Editing a nanobody against ribosomal protein bS20

The target is small ribosomal subunit protein bS20 from Chrysiogenaceae: MAHTSSARKRIRQSQKKHARNSYVKTTLRTFNKKFNKAVEAGDKEQVQTLFRQCQKKFSQAAAKGVIHKNTASRKVSRLAQAAKKVLVES

The starting binder is a nanobody (VHH): EVQLQASGGGLVQPGGSLRLSCAASGITISEVSMSWYRQAPGKQREVVATIFTYGLIDYQDSVEGRFTISRDMAKNTVYLQMNSLKPEDTAVYFCNALDFTPRFVEYWGQGTQVTVSS

The two are predicted to dock like this:
């Protein structure tokens, strides 16, 4: 009976973690979508603001284990290069 | 005044190692994105490694597993440890800082030559 109780606790904890991770992933997708719209529009102020927010959000998600650190770093790197193209008027 | 001073380049044999240093003044390296770029003769300058303000690190695929970027906050210095060097790593290496606050500014250091030849 003790091992059955431990199994139920693990299932409940797994379901709670999955829900949190799904919420965080949806939030990241929303920020990424907003960022891409700002880049398409050439909105320099919005691109700058959204990149800072995305950098923080992706870093926090990686620290929580919601996404792998390498996935977060590659995504932030791609966002940084896109931001640079809009913000640097070369 | 922002200055980025890159050093540590040299001539090494294939398979050798070098550590590049980028001493920064006029900015705090924890508040900006720090990158190493390289430019081989006749080629475009390309990003090699970046460490972002929150500590995420990205590498160019060709150097991942061989190069390590790091920071020393007390010395306000960024490093690039380059191991298992190949002739194709021969280039001038540049330190770069990307500041998004309050507005976007990009800073470049002088280059340091890395030559890998037998």
């Amino acid at each position: 009976m003790a091992h059955t109780s431990s199994a139920r606790k693990r299932i409940r904890q797994s379901q709670k973690k999955h829900a949190r991770n799904s919420y965080v992933k949806t939030t990241l997708r929303t920020f990424n979508k907003k960022f891409n719209k700002a880049v398409e529009a050439g909105d320099k102020e919005q691109v700058q603001t959204l990149f800072r927010q995305c950098q923080k959000k992706f870093s926090q998600a990686a620290a929580k284990g919601v996404i792998h650190k390498n996935t977060a770093s590659r995504k932030v790197s791609r966002l940084a290069q896109a931001a640079k193209k809009v913000l640097v008027e070369s | 005044e922002v200055q980025l001073q890159a050093s540590g380049g040299g001539l090494v044999q294939p398979g050798g190692s070098l550590r590049l240093s980028c001493a920064a003044s006029g900015i705090t390296i924890s508040e900006v994105s720090m990158s190493w770029y390289r430019q081989a003769p006749g080629k475009q300058r390309e990003v090699v490694a970046t460490i972002f303000t929150y500590g995420l690190i990205d590498y160019q695929d060709s150097v991942e597993g061989r190069f390590t970027i790091s920071r020393d906050m007390a010395k306000n210095t960024v490093y690039l440890q380059m191991n298992s060097l190949k002739p194709e790593d021969t280039a001038v290496y540049f330190c770069n800082a990307l500041d998004f606050t309050p507005r976007f500014v990009e800073y470049w250091g002088q280059g340091t030559q890395v030559t890998v030849s037998s």

The site is a helical surface running from target Gln48 to Val88, with each chain numbered sequentially, not by an antibody scheme. The binder's CDR2 loop lies across target Gln55, Ser59 and the stretch from Ala72 to Ala80, while CDR3 meets Gln48, Phe51, Arg52 and the stretch from Ala83 to Val88. Acidic binder residues pair with target Arg74 and Lys84.

Every structure and every binding effect here is computed, not measured. Each round edits the parent, the best design so far, and is judged against it.

What does p.Leu56Phe + p.Glu106Val do to the starting design?

Prediction: The pair is strongly disfavored by the calculation. In the parent, CDR2 Leu56 nestles against target Ser59, Ala72, Ser73 and Val76, and CDR3 Glu106 forms a salt bridge with target Lys84. A rigid ring may crowd the first spot, and valine cannot pair with lysine, but the variant has no reliable pose to check either idea.

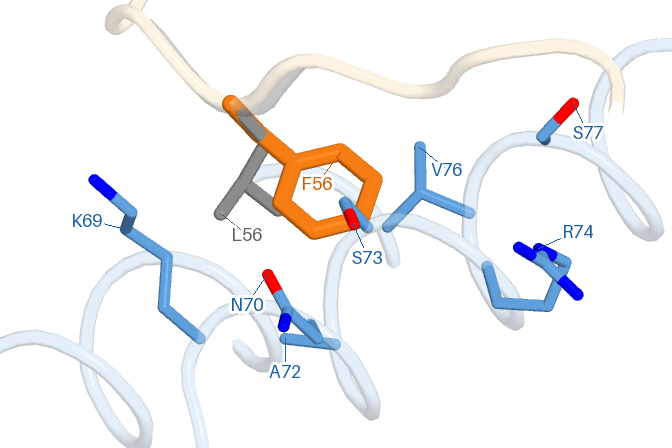
Close-up of p.Leu56Phe near target Ala72, Ser73 and Val76, with the variant laid onto the parent's pose, the old side chain gray, the new one orange and target residues blue. Each close-up shows one of several predicted models, with close polar atoms joined by dashes; the discussion ignores those that don't recur across predictions.

What if two CDR2 rings become smaller polar groups, in p.Phe52Gln + p.Tyr54Ser?

Prediction: The variant is predicted to bind far worse. Binder Phe52 normally covers target Val76, Ser77 and Ala80, and binder Tyr54 lies along target Gln55, Lys56 and Ser59. Removing both rings probably sacrifices much buried surface, though the model cannot place this variant with confidence.

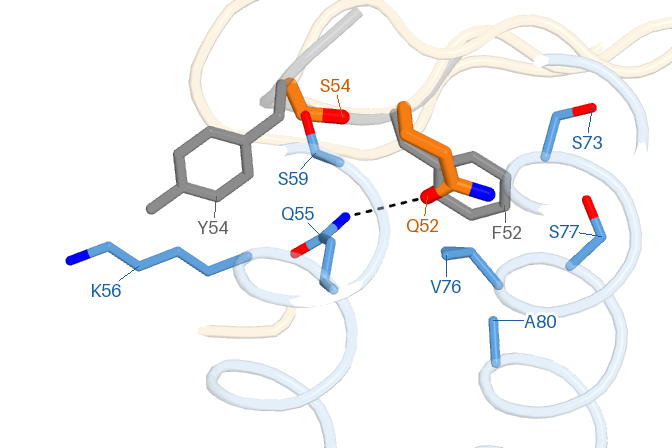
The edits p.Phe52Gln + p.Tyr54Ser with target Gln55, Lys56, Ser59, Val76, Ser77 and Ala80.

How do nonpolar replacements fare, in p.Phe52Met + p.Phe104Val?

Prediction: They underperform in silico. Binder Met52 keeps target Val76 and Ser77 but trades Ala80 for Ser73. In CDR3, Val104 still reaches target Leu87 and Val88, yet lacks the old ring's contact with Lys84 and the backbone hydrogen bond to Gln48. Binder Leu98 now leans on that lysine. Either edit could carry the cost.

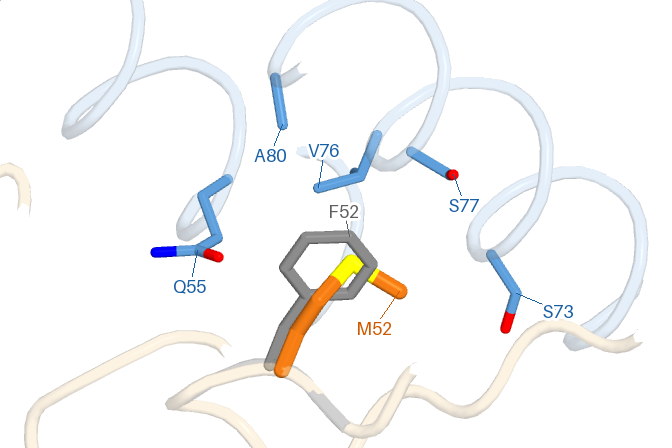
The edit p.Phe52Met beside target Ser73, Val76, Ser77 and Ala80.

What follows from p.Leu56Met + p.Asp58Arg, both in CDR2?

Prediction: The predicted effect is negative. Binder Met56 retains leucine's partners and adds target Phe58. Binder Arg58 stays beside target Ser73 and Arg74, but aspartate's salt bridge to Arg74 and hydrogen bond to Ser77 disappear, as does the bond from framework Tyr37 to target Lys84. Setting one positive charge against another is the likelier culprit, although it is not tested alone.

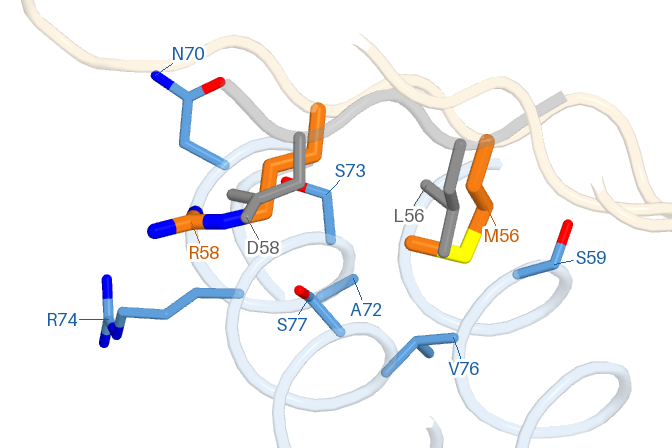
The edits p.Leu56Met + p.Asp58Arg among target Ser59, Ala72, Ser73, Arg74, Val76 and Ser77.

What about an added hydroxyl and an added ring, p.Phe52Tyr + p.Leu98Phe?

Prediction: Together they are predicted to diminish binding sharply, and no dependable pose emerges. The hydroxyl may sit badly where binder Phe52 meets target Val76 and Ala80. Alternatively, extra bulk at Leu98, which has no steady target contact, may distort CDR3.

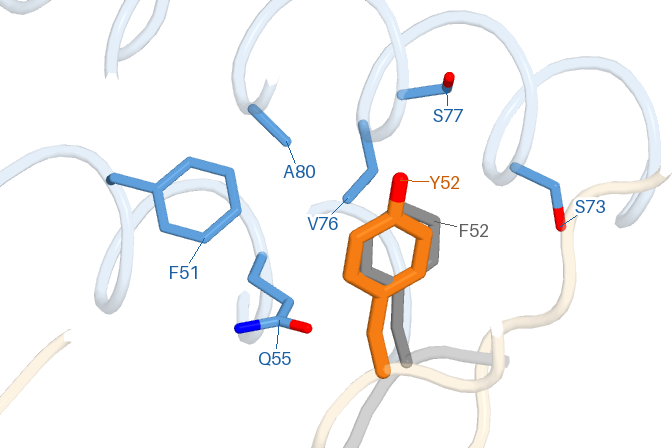
The edit p.Phe52Tyr with target Phe51, Gln55, Val76, Ser77 and Ala80.

Suppose one CDR2 residue shrinks while another grows: what does p.Phe52Leu + p.Tyr54Trp give?

Prediction: It is predicted to bind worse. Leucine offers less flat surface to target Val76, Ser77 and Ala80, and tryptophan needs more room along target Gln55, Lys56 and Ser59. With the pose uncertain, both explanations remain guesses.

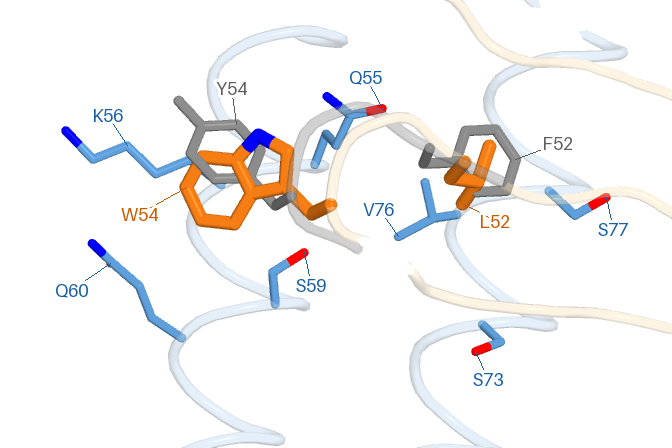
The edits p.Phe52Leu + p.Tyr54Trp near target Gln55, Lys56, Ser59, Val76 and Ser77.

What comes of trimming one carbon from CDR1, with p.Ile29Val?

Prediction: The edit is favored by the calculation, and this design becomes the parent. Neither isoleucine nor valine touches the target consistently, so the contacts do not explain the gain. An effect on how the loop settles is one possibility.

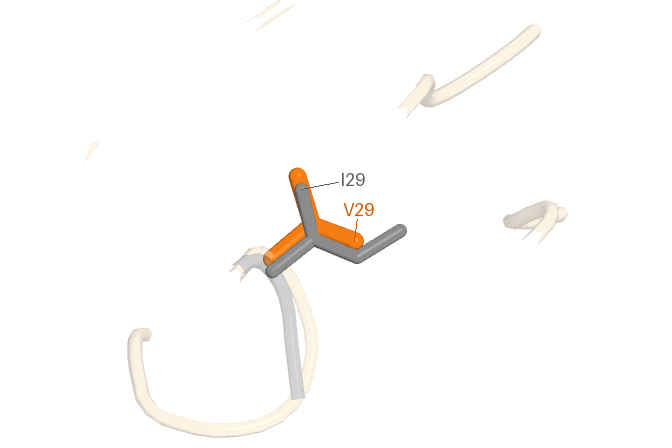
The binder edit p.Ile29Val, with no target residue close enough to draw.

How does the new parent respond to p.Tyr54His + p.Leu98Gln?

Prediction: The variant underperforms in silico. Binder His54 keeps target Lys56 and makes a backbone hydrogen bond to Ser59, but no longer lies snugly against Gln55 and Ser59. Binder Gln98, like leucine, only grazes target Lys84, while binder Tyr37 loses its bond to that lysine. The smaller ring may cover too little, though the edits cannot be separated.

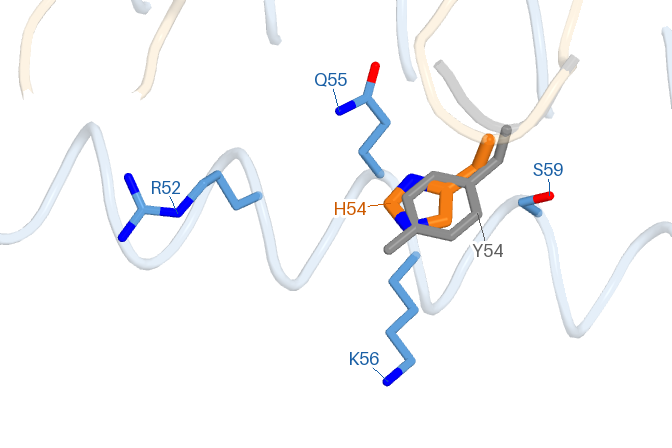
The edit p.Tyr54His beside target Arg52, Gln55, Lys56 and Ser59.

What happens when CDR3 gives up a positive charge through p.Arg103Thr?

Prediction: Computed binding is essentially unchanged, and the parent stays. Arginine and threonine both merely brush target Gln48, which suggests that this side chain contributes little.

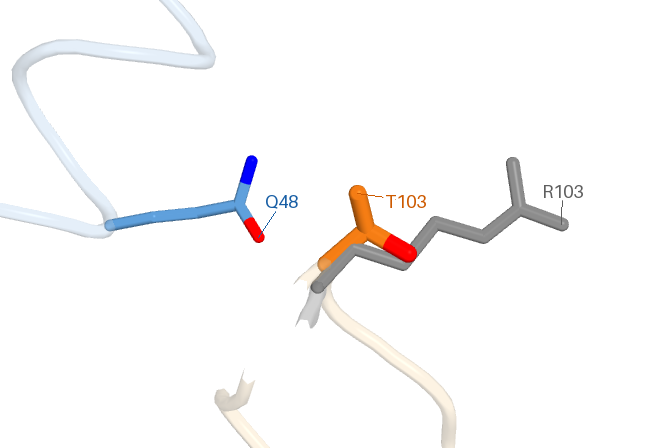
The edit p.Arg103Thr near target Gln48.

And with two glutamines, p.Leu56Gln + p.Asn96Gln?

Prediction: The predicted effect is strongly negative. Binder Gln56 hydrogen-bonds to the backbone of target Gln55 and keeps Ser59, Ser73 and Val76, but leaves Ala72. Binder Gln96 skims target Lys84, where asparagine had no steady partner. Elsewhere, binder Phe52 slips off target Gln55, and CDR3 loosens at target Arg52 and Gln48. A new hydrogen bond need not repay disturbed packing.

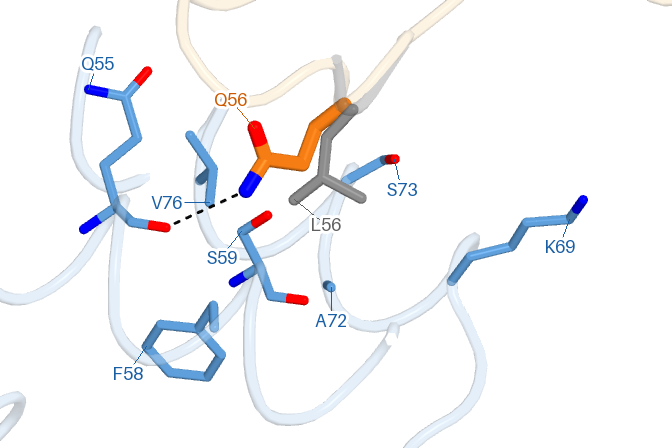
The edit p.Leu56Gln with target Gln55, Ser59, Ala72, Ser73 and Val76.

What is the effect of p.Ser33Val + p.Phe104Lys, in CDR1 and CDR3?

Prediction: The pair is predicted to boost binding, and both edits are carried forward. Binder Val33 lightly touches target Phe51 as well as Gln55, which serine already brushed. Lys104 has no steady partner, giving up phenylalanine's hold on target Gln48, Lys84, Leu87 and Val88. Binder Thr101 takes over the backbone bond to Gln48, and binder Tyr54 gains one to target Ser59. Perhaps CDR3 resettles, or valine suits the nonpolar Phe51; neither edit can be credited alone.

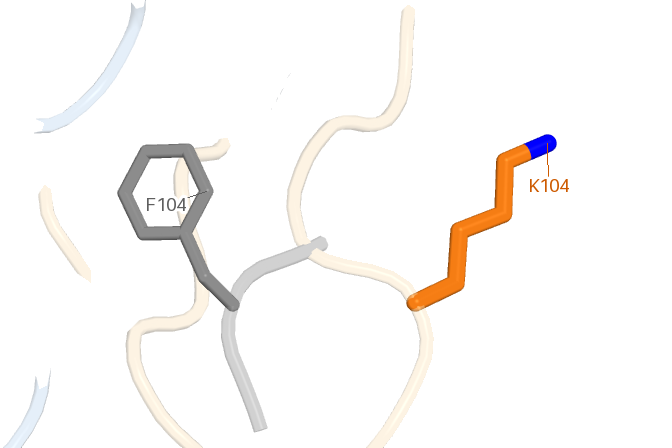
The edit p.Phe104Lys, with the old binder laid onto the new pose and no target residue close enough to draw.

How does reworking the CDR3 tip with p.Thr101His + p.Pro102Gly turn out?

Prediction: It outperforms in silico and becomes the parent. Binder His101 preserves threonine's backbone bond to target Gln48 and also rests against target Arg52. Gly102 makes its own backbone bond to Gln48, which proline only grazed in the parent. Glycine's flexibility and free backbone NH may help the loop fit, though histidine could matter as much. Binder Tyr54 loses its backbone bond to target Ser59.

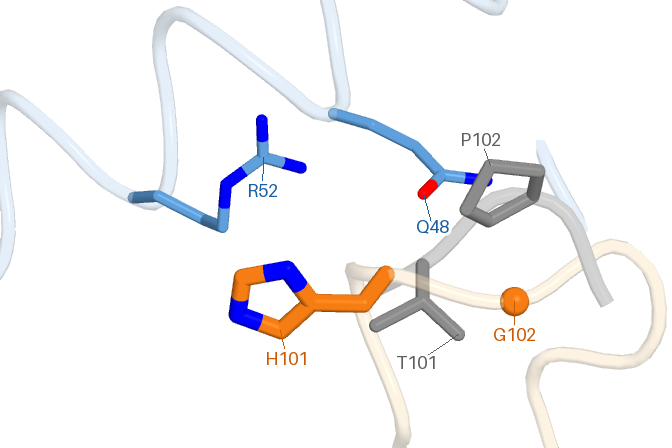
The edits p.Thr101His + p.Pro102Gly with target Gln48 and Arg52.

What if two phenylalanines change together, in p.Phe52His + p.Phe100Leu?

Prediction: The calculation heavily disfavors this. Binder His52 hydrogen-bonds to target Ser77 and keeps Val76, but abandons Phe51 and Gln55, which the ring reaches in this parent. Binder Leu100 holds target Phe51, Ala83 and Leu87 but lets go of Arg52, its backbone bonding to Gln48 instead. Hydrogen bonds from binder Tyr37, Thr53 and His101 also vanish. The two phenyl rings may brace the wider interface.

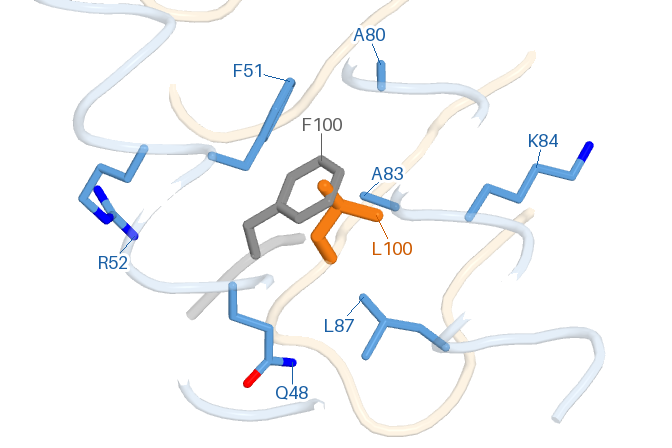
The edit p.Phe100Leu among target Gln48, Phe51, Arg52, Ala83 and Leu87.

Where does p.Tyr59Arg, in CDR2, leave the design?

Prediction: The calculation is about neutral, so the edit is not kept. Both side chains make only glancing contact with target Arg74, perhaps too little for charge to matter. Binder Leu98 gains target Lys84, while binder Phe52 loses target Phe51.

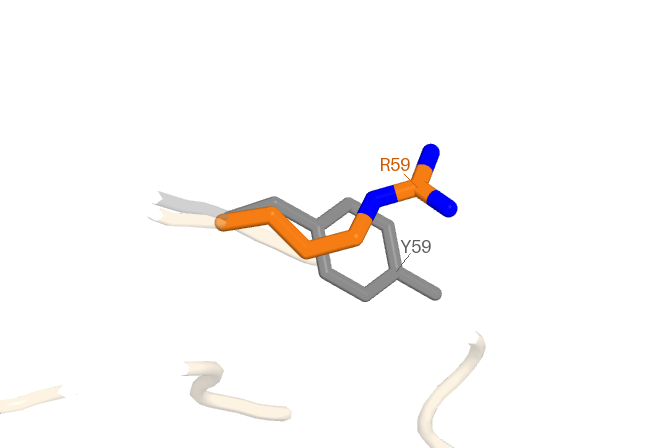
The binder edit p.Tyr59Arg, with no target residue near enough to show.

What does the single CDR3 edit p.Asp99His do?

Prediction: It is predicted to diminish binding greatly. Binder Asp99 only just reaches target Gln48, and histidine has no steady contact. Yet binder His101 loses its backbone bond to Gln48, and binder Phe52 and Thr53 stop pressing on target Gln55. Aspartate may shape the loop, or its charge may complement this basic target.

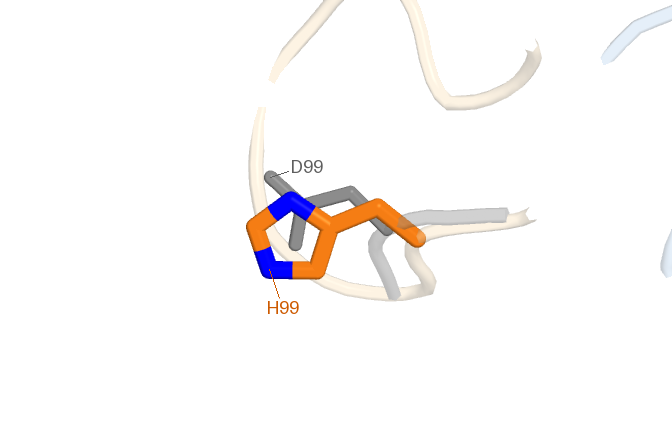
The binder edit p.Asp99His, with no target residue within drawing distance.

How does a branched side chain fare next door, with p.Phe100Ile?

Prediction: The variant is predicted to bind much worse. Binder Ile100 keeps target Phe51 and Leu87 but loses Ala83 and Arg52, turning toward Gln48, where its backbone bond appears and that of binder His101 disappears. Leucine made a similar shift. Since this edit stands alone, it suggests that the patch needs the reach and flat shape of phenylalanine, beyond mere hydrophobicity.

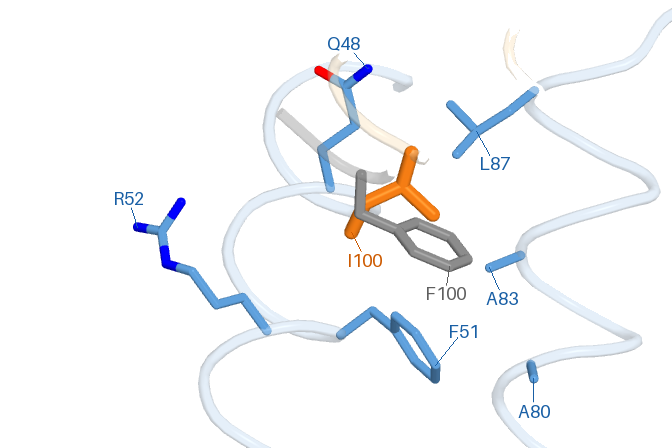
The edit p.Phe100Ile with target Gln48, Phe51, Arg52, Ala83 and Leu87.

What about a nonpolar residue at binder position 99, p.Asp99Leu?

Prediction: It underperforms badly in silico, and the model finds no trustworthy pose. Aspartate's faint contact with target Gln48 cannot explain that. With histidine and leucine both costly, an indirect role for its charge or its hydrogen bonding within the loop seems likely.

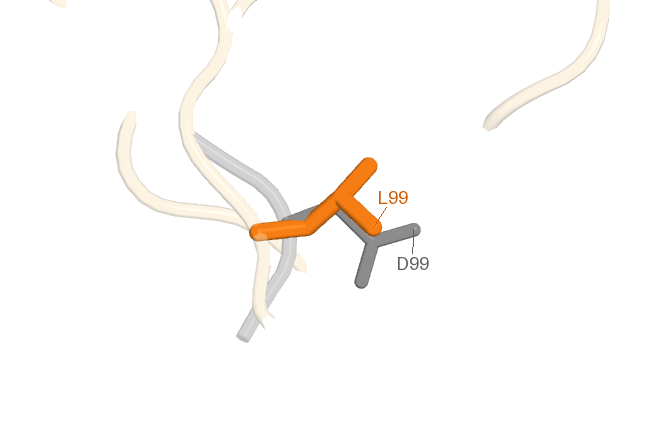
The edit p.Asp99Leu, with the variant laid onto the parent's pose and no target residue close enough to draw.

What results from exchanging one ring for another, in p.His101Phe?

Prediction: The edit is disfavored by the calculation. Binder Phe101 lies against target Gln48 and Arg52 but lacks the backbone bond to Gln48. Binder Tyr37 also loses its bond to target Lys84, and binder Asp58 its salt bridge to target Arg74. Despite a few new contacts elsewhere, the larger nonpolar ring may push the binder out of register.

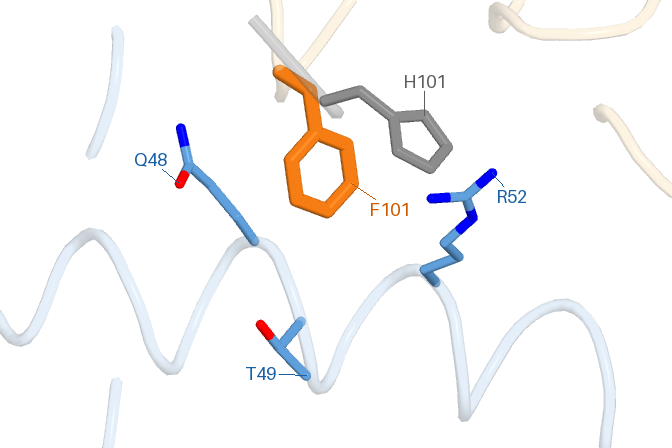
The edit p.His101Phe beside target Gln48, Thr49 and Arg52.

The best design overall carries p.Ile29Val + p.Ser33Val + p.Thr101His + p.Pro102Gly + p.Phe104Lys. It is predicted to bind far better than the start, with a confidently modelled interface.

Its sequence is: EVQLQASGGGLVQPGGSLRLSCAASGITVSEVVMSWYRQAPGKQREVVATIFTYGLIDYQDSVEGRFTISRDMAKNTVYLQMNSLKPEDTAVYFCNALDFHGRKVEYWGQGTQVTVSS

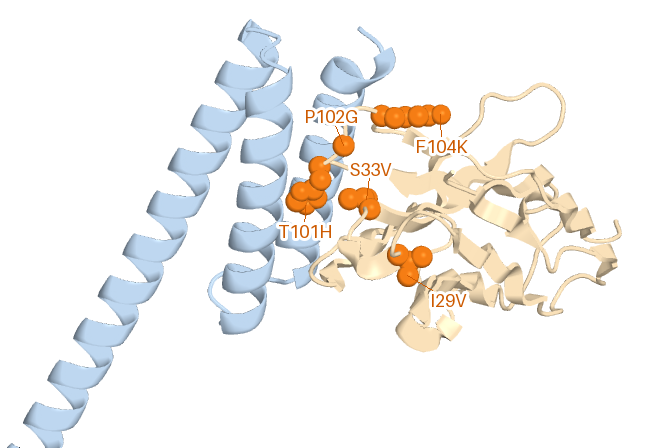
The whole final complex, with the target pale blue, the binder pale orange and the side chains that differ from the start as orange spheres.

So what does this target want from a binder? The predictions favor phenylalanine at binder position 100, spanning target Phe51, Arg52, Ala83 and Leu87. They also favor keeping the CDR2 surface: Phe52 on target Phe51, Gln55, Val76 and Ser77, Tyr54 along target Gln55, Lys56 and Ser59, and nonpolar Leu56 by target Ala72 and Ser73. Those CDR2 residues change only in paired edits, so their individual importance is less certain.

Around that core, the preferred model sets acids against the target's basic residues: binder Asp58 and Asp61 at target Arg74, and binder Glu106, with a hydrogen bond from Tyr37, at target Lys84. Binder Thr53 bonds to target Gln55, and the backbone of binder His101 and Gly102 holds target Gln48. Binder Val33 rests on target Phe51, and binder Val105 covers target Leu87 and Val88, with no ring needed at position 104.

The calculations argue against aliphatic side chains at binder position 100, phenylalanine at 101 and, more tentatively, a positive charge at 58. Binder positions 59 and 103 tolerate the edits tried, but slight contact does not make a position free: the predictions favor valine at 29 and strongly favor keeping aspartate at 99.